The binder covers a largely hydrophobic surface on the alpha chain of taipoxin, a basic phospholipase A2 from snake venom. This surface comprises the N-terminal helix, a short helix after it and a nearby aromatic loop.

Target sequence: NLLQFGFMIRCANRRSRPVWHYMDYGCYCGKGGSGTPVDDLDRCCQVHDECYGEAVRRFGCAPYWTLYSWKCYGKAPTCNTKTRCQRFVCRCDAKAAECFARSPYQNSNWNINTKARCR

Starting minibinder, 65 residues: VSFFGIFFSKNKKAFLKKLKKYAPELIKHAKKQASGEEAEKDIAIILKQAKEFIKFFLAEEDEDQ

The two are predicted to dock like this:
Amino acid sequence: NLLQFGFMIRCANRRSRPVWHYMDYGCYCGKGGSGTPVDDLDRCCQVHDECYGEAVRRFGCAPYWTLYSWKCYGKAPTCNTKTRCQRFVCRCDAKAAECFARSPYQNSNWNINTKARCR
Amino acid sequence: VSFFGIFFSKNKKAFLKKLKKYAPELIKHAKKQASGEEAEKDIAIILKQAKEFIKFFLAEEDEDQ
């Protein structure tokens, strides 16, 4: 679920950046989206959105609400859940959390006008 | 009022408002996905996660404001 995703983000970046910084960024982070991602971080969110879409289409998952099991090993969020749906959603979140941690954050891409800029 | 000042204050309130709507939906989903003791265990996990998120925001507010 989205709370677990937030904890994964914190695991991967070792608390160096608050989770809420990712909740309204670019065209894809925190909002369902369209258009060209504005940077690498926004592209992480685009891939995550597509991953959630695949979870719904392939397995009928509910990615926003599905509770899975995972553990933080250093900076590595690691999935340890066994159901197909839980494992897929958990892996979507883990990949995005690590993608966020390695991507530059640009303050100018926070809270952009998506109606104008994300066509 | 500067964008960063409005943003920090508004984001805290906006996040808590979203969490108040979201947490009950997590509980509803857990009740649909499991039954009996398993559902109760999952609900307890969700409540702990929600409490941890609230605590996390309050700690950051104290440091940032």

The binder's first helix meets target Leu2, Leu3, Tyr64 and Trp65, while its second runs from target Leu67 across Phe7 to Trp20. All structures and effects on binding described here are computed rather than measured. Each mutant is built from and compared with the reference, the best binder so far.

The first mutant changes histidine 29 to glutamine and glutamate 52 to lysine. The histidine touches target Ala62, Trp65 and Thr66, and the glutamate lies against target Phe7. The pair comes out behind in the prediction and is dropped. The mutant cannot be placed reliably, leaving the cause open.

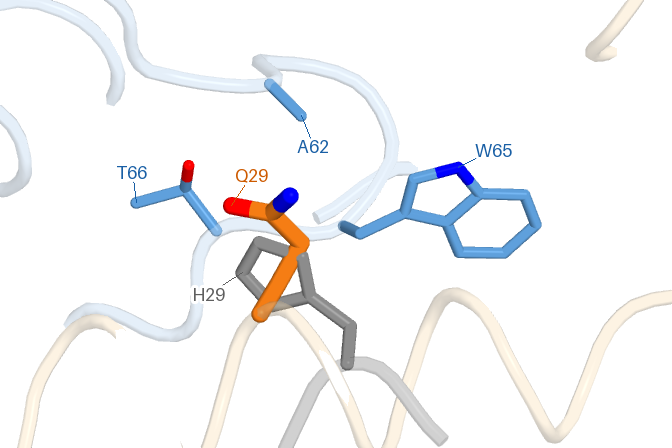
Histidine 29 to glutamine beside target Ala62, Trp65 and Thr66, with the old side chain gray, the new one orange and target residues blue. Here and below, any dashes link polar atoms that lie close in one sampled model; the text follows the consensus of the predictions, so the two can differ.

Leucine 26 to asparagine alters a contact with target Asn1, Leu3 and Trp65, and the accompanying phenylalanine 53 to tyrosine alters one with target Leu3, Gly6 and Phe7. The combination is computed to be highly unfavorable. No dependable structure results, but both mutations add polarity around target Leu3, which may be costly to bury.

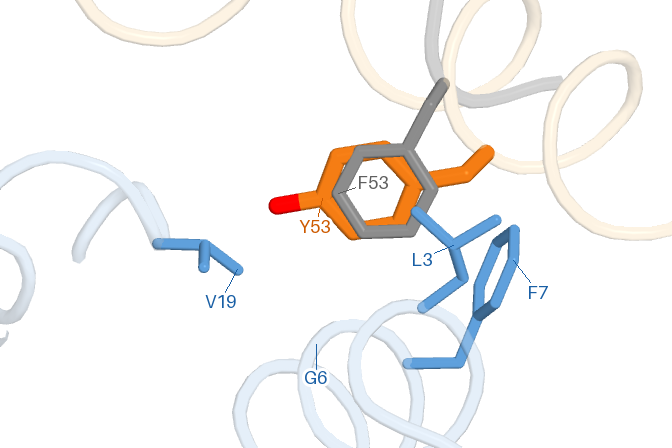
Phenylalanine 53 to tyrosine, with target Leu3, Gly6, Phe7 and Val19.

Valine 1 to asparagine and phenylalanine 4 to serine affect the binder's N-terminal loop, where neither original residue touches the target consistently. The modelled interaction gets stronger, and this mutant becomes the reference. Binder Ser4 meets target Lys31, and binder Glu60 gains a salt bridge to target Arg10. A less hydrophobic loop may settle more readily here, though neither mutation is tested alone.

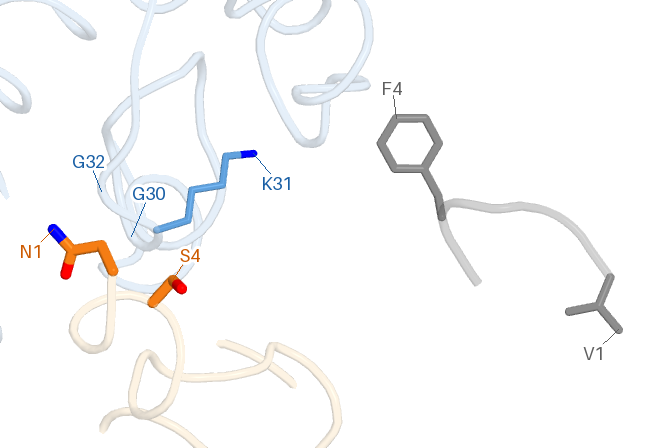
Valine 1 to asparagine and phenylalanine 4 to serine, superimposed near target Gly30, Lys31 and Gly32.

Lysine 10 to serine is paired with glutamine 49 to methionine. The lysine rests on target Trp20, the glutamine on target Gln4 and Phe7. This mutant falls far behind in the prediction, and its position is too uncertain to show why.

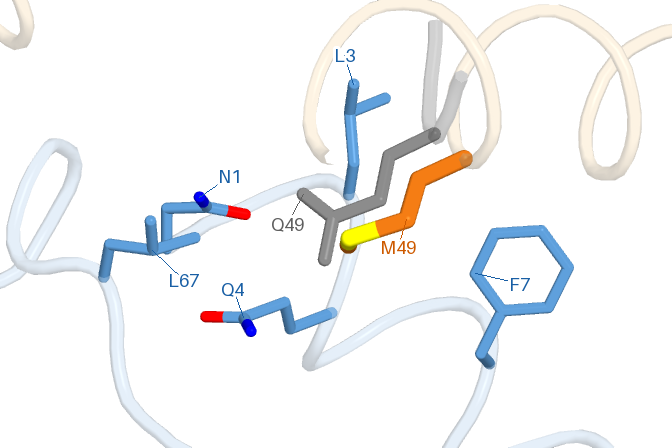
Glutamine 49 to methionine, near target Asn1, Gln4 and Phe7.

The next mutant combines serine 2 to tyrosine, histidine 29 to arginine, aspartate 42 to phenylalanine and phenylalanine 53 to tyrosine. On the target, the serine grazes Tyr64, the histidine meets Ala62 and Trp65, the aspartate meets Leu67, and the phenylalanine covers Leu3, Gly6 and Phe7. The set is predicted to be severely damaging and yields no reliable placement. Tyrosine at binder position 53 recurs in a large loss, which is suggestive but not conclusive.

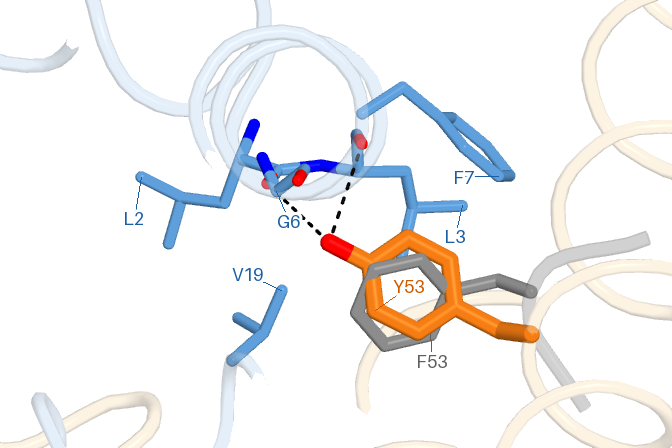
Phenylalanine 53 to tyrosine, among target Leu2, Leu3, Gly6, Phe7 and Val19.

Leucine 26 to lysine, alone, replaces the side chain lying against target Asn1, Leu3 and Trp65. The modelled interaction gets much weaker. No trustworthy arrangement emerges, but a charge probably suits this mostly nonpolar patch poorly, consistent with the earlier asparagine mutant.

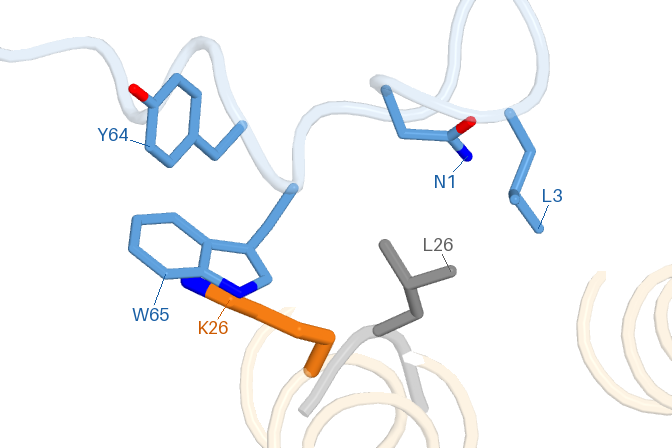
Leucine 26 to lysine, overlaid on the earlier pose beside target Asn1, Leu3 and Trp65.

Tyrosine 22 to methionine replaces a residue that hydrogen-bonds to the backbone of target Leu2 and Tyr64 and also touches Leu3 and Trp65. The change is computed to be unfavorable. Methionine still reaches target Leu2, Leu3 and Trp65, but the hydrogen bonds vanish and the binder shifts. The tyrosine hydroxyl probably helps fix the helix in place.

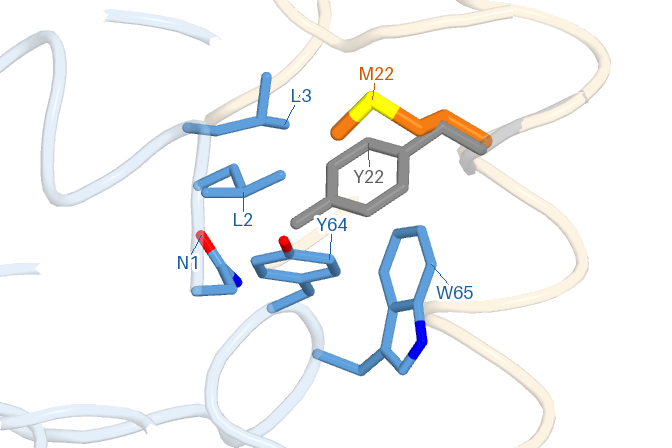
Tyrosine 22 to methionine, with target Leu2, Leu3, Tyr64 and Trp65.

Phenylalanine 56 to methionine changes a second-helix contact with target Phe7, Arg10 and Val19. It comes out ahead in the prediction and is carried forward. Methionine keeps the same partners, binder Phe53 trades target Gly6 for Met23, and binder Glu60 reaches target Val19 while losing its salt bridge. A flexible hydrophobic chain may fit this space better than a rigid ring.

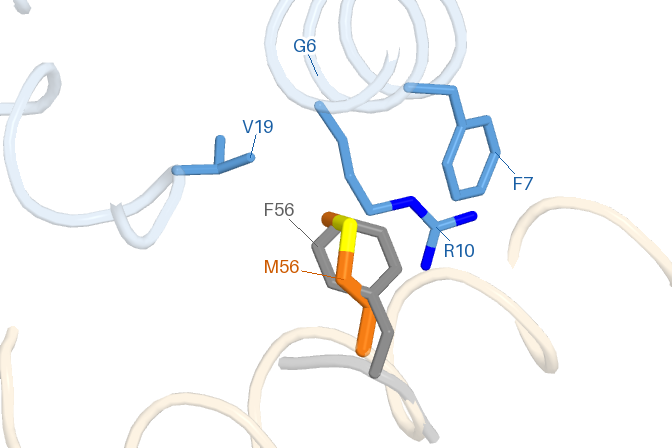
Phenylalanine 56 to methionine, beside target Phe7, Arg10 and Val19.

Tyrosine 22 to glutamate comes with glutamate 60 to tyrosine. The original tyrosine bonds to the target backbone at Leu2 and Tyr64, while the original glutamate bonds to it at Val19 and touches Pro18. Together they are predicted to be very damaging. Placement is uncertain, but lost hydrogen bonds and a charge beside the target's leucines are plausible causes.

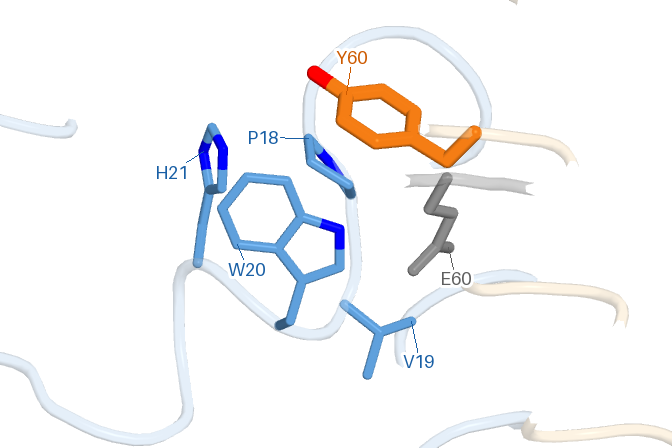
Glutamate 60 to tyrosine, near target Pro18, Val19 and Trp20.

Phenylalanine 53 to arginine and glutamate 60 to proline alter contacts with target Leu3, Phe7 and Met23, and with Pro18 and Val19, respectively. The prediction puts this mutant far behind, without a dependable structure. Arginine may be unsuited to the hydrophobic patch, and proline may distort the helix.

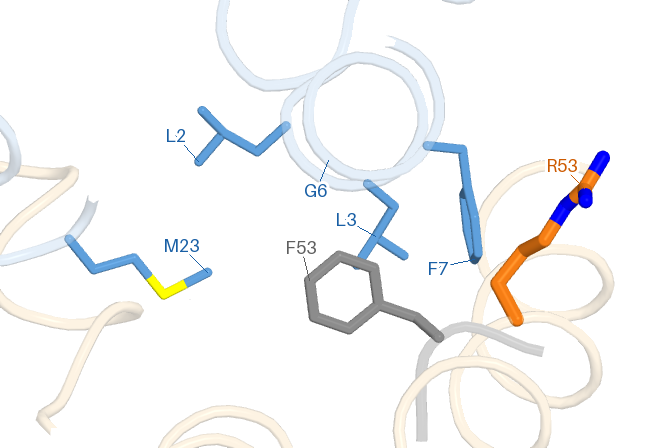
Phenylalanine 53 to arginine, with target Leu3, Phe7 and Met23.

Serine 2 to histidine accompanies histidine 29 to tyrosine. The serine hydrogen-bonds to the backbone of target Tyr28, and the original histidine touches target Ala62 and Trp65. The pair is computed to be favorable and joins the reference. Binder His2 meets target Lys31 and Gly32, binder Tyr29 adds target Thr66, and binder Glu25 gains a hydrogen bond to target Trp65. Fuller coverage of either target loop could explain the gain.

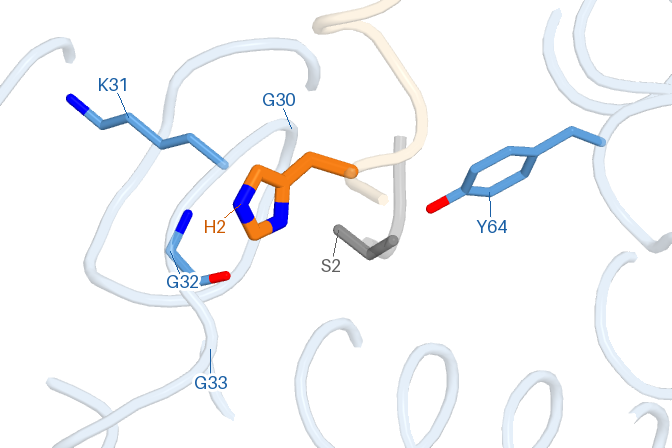
Serine 2 to histidine, superimposed near target Lys31, Gly32 and Tyr64.

Another mutant changes glycine 5 to isoleucine, phenylalanine 7 to tyrosine, glutamate 61 to methionine and glutamate 63 to alanine. The glycine brushes target Gly30, the phenylalanine meets target Leu2, Leu3 and Met23, and neither glutamate has a lasting contact. The set is predicted to be advantageous, and all four are kept. On the target, the isoleucine reaches Leu2 and Tyr64, the tyrosine Met23 and Trp110, and the methionine Trp20, while the alanine stays unengaged. Added hydrophobic burial is a likely, but shared, explanation.

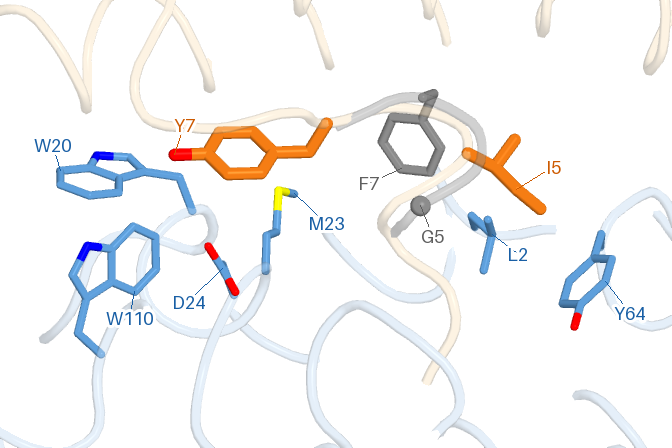
Glycine 5 to isoleucine and phenylalanine 7 to tyrosine, superimposed near target Leu2, Met23, Tyr64 and Trp110.

Tyrosine 22 to lysine revisits the residue that touches target Leu3 and bonds to the backbone of target Leu2 and Tyr64. The modelled interaction becomes far weaker. Lysine makes no persistent contact, suggesting that it replaces neither the ring's packing nor the hydroxyl's bonds.

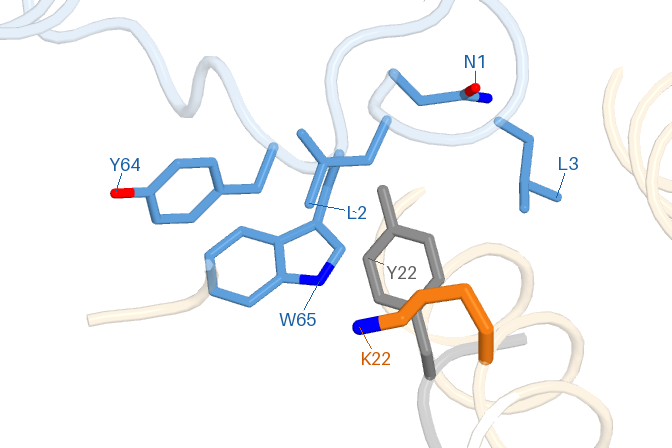
Tyrosine 22 to lysine, beside target Leu2, Leu3 and Tyr64.

Isoleucine 6 to glutamine, glutamate 25 to glutamine, leucine 26 to phenylalanine and tyrosine 29 to methionine are made together. The isoleucine skims target Leu2 and Leu3, and the other three all contact target Trp65. The result is computed to be strongly unfavorable. The binder shifts: its Gln6 is unengaged, Gln25 lacks the hydrogen bond, Phe26 keeps leucine's partners, and Met29 loses target Ala62 and Thr66. A poorer fit around the tryptophan may be responsible.

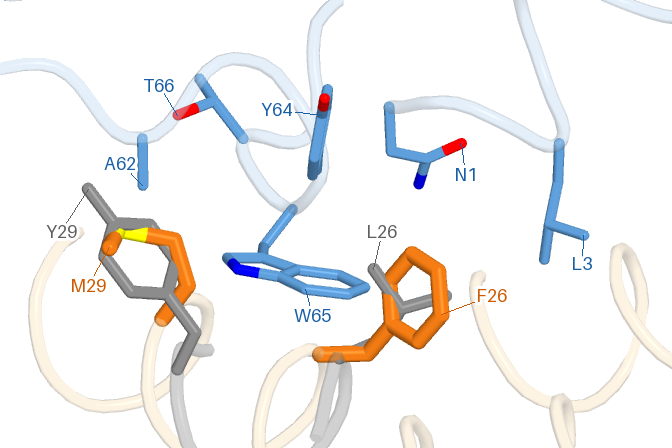
Leucine 26 to phenylalanine and tyrosine 29 to methionine, with target Leu3, Ala62, Trp65 and Thr66.

Glutamate 52 to isoleucine and methionine 56 to arginine replace neighbors of target Phe7, the methionine also touching target Arg10 and Val19. This mutant comes out far behind in the prediction. Its placement is unreliable, so repulsion between the new arginine and target Arg10 remains a conjecture.

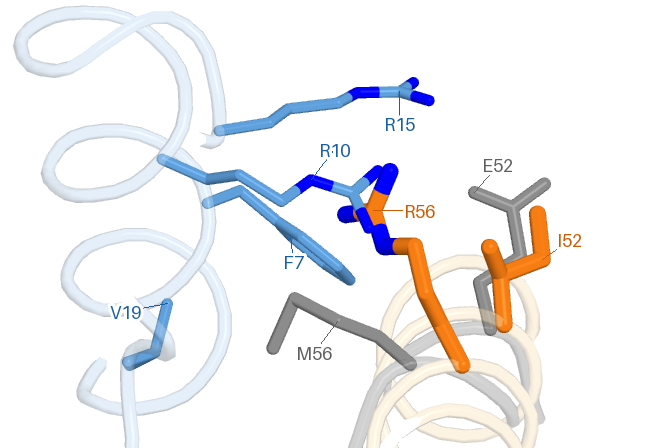
Glutamate 52 to isoleucine and methionine 56 to arginine, overlaid on the earlier pose near target Phe7, Arg10 and Val19.

Glutamine 49 to leucine is combined with phenylalanine 57 to isoleucine. The glutamine hydrogen-bonds to target Asn1 and touches Gln4 and Phe7, while the phenylalanine lies against target Trp20 and Met23. The modelled interaction gets much weaker. Leucine meets target Leu3 and Gln4 without the hydrogen bond, isoleucine touches only target Val19, and binder Ser4 loses its backbone bond to target Gly30. Either mutation could be the cause.

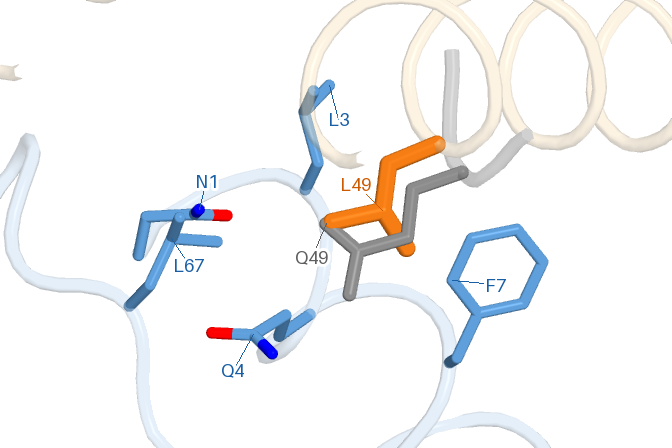
Glutamine 49 to leucine, among target Asn1, Leu3, Gln4 and Phe7.

Lysine 10 to glycine and phenylalanine 57 to isoleucine both replace residues touching target Trp20. The pair is predicted to be tolerated, with essentially no change, and the reference stands. Glycine grazes target Trp110, and isoleucine meets target Val19 and Trp20. This suggests that the preceding loss stems mainly from replacing binder Gln49.

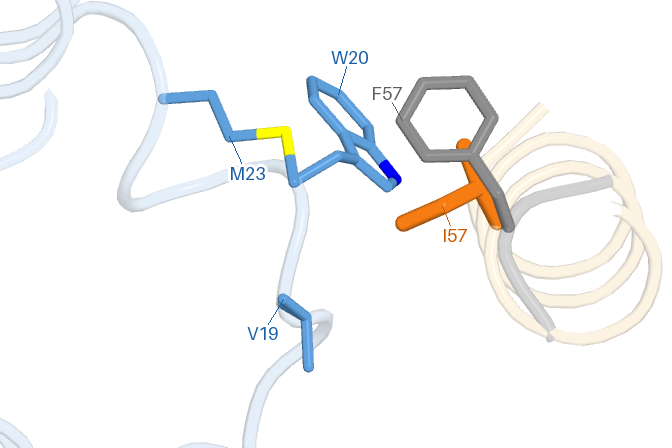
Phenylalanine 57 to isoleucine, with target Val19, Trp20 and Met23.

The best design carries Asn1, His2, Ser4, Ile5, Tyr7, Tyr29, Met56, Met61 and Ala63 as its new residues. It comes out far ahead of the start in the prediction, with a confidently modelled interface.

Final sequence: NHFSIIYFSKNKKAFLKKLKKYAPELIKYAKKQASGEEAEKDIAIILKQAKEFIKMFLAEMDADQ

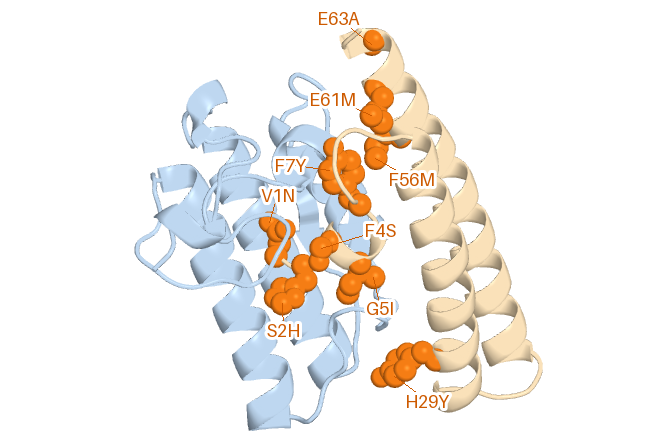
The final complex, with the target pale blue, the binder pale orange and side chains that differ from the start as orange spheres.

The predictions favor a binder that covers this target with hydrophobic side chains and a few well-placed hydrogen bonds. On the binder's first helix, the clearest preferences are Tyr22, whose hydroxyl reaches the target backbone, and nonpolar Leu26. On the second, they favor flexible Met56 over phenylalanine and, judging only from combined mutations, a hydrogen-bonding Gln49 and a nonpolar ring at position 53. Position 57 appears to accept another hydrophobic residue.

Also favored, within groups of mutations, are binder Tyr29 beside target Trp65, binder Met61 on target Trp20, and an N-terminal loop that bonds to the backbone of target Gly30 while covering Leu2 and Met23. The predictions argue against charged replacements at binder positions 22 and 26, probably also at 53 and 56, and against exchanging the hydrogen bonds of Tyr22, and likely Gln49, for hydrophobic contact alone.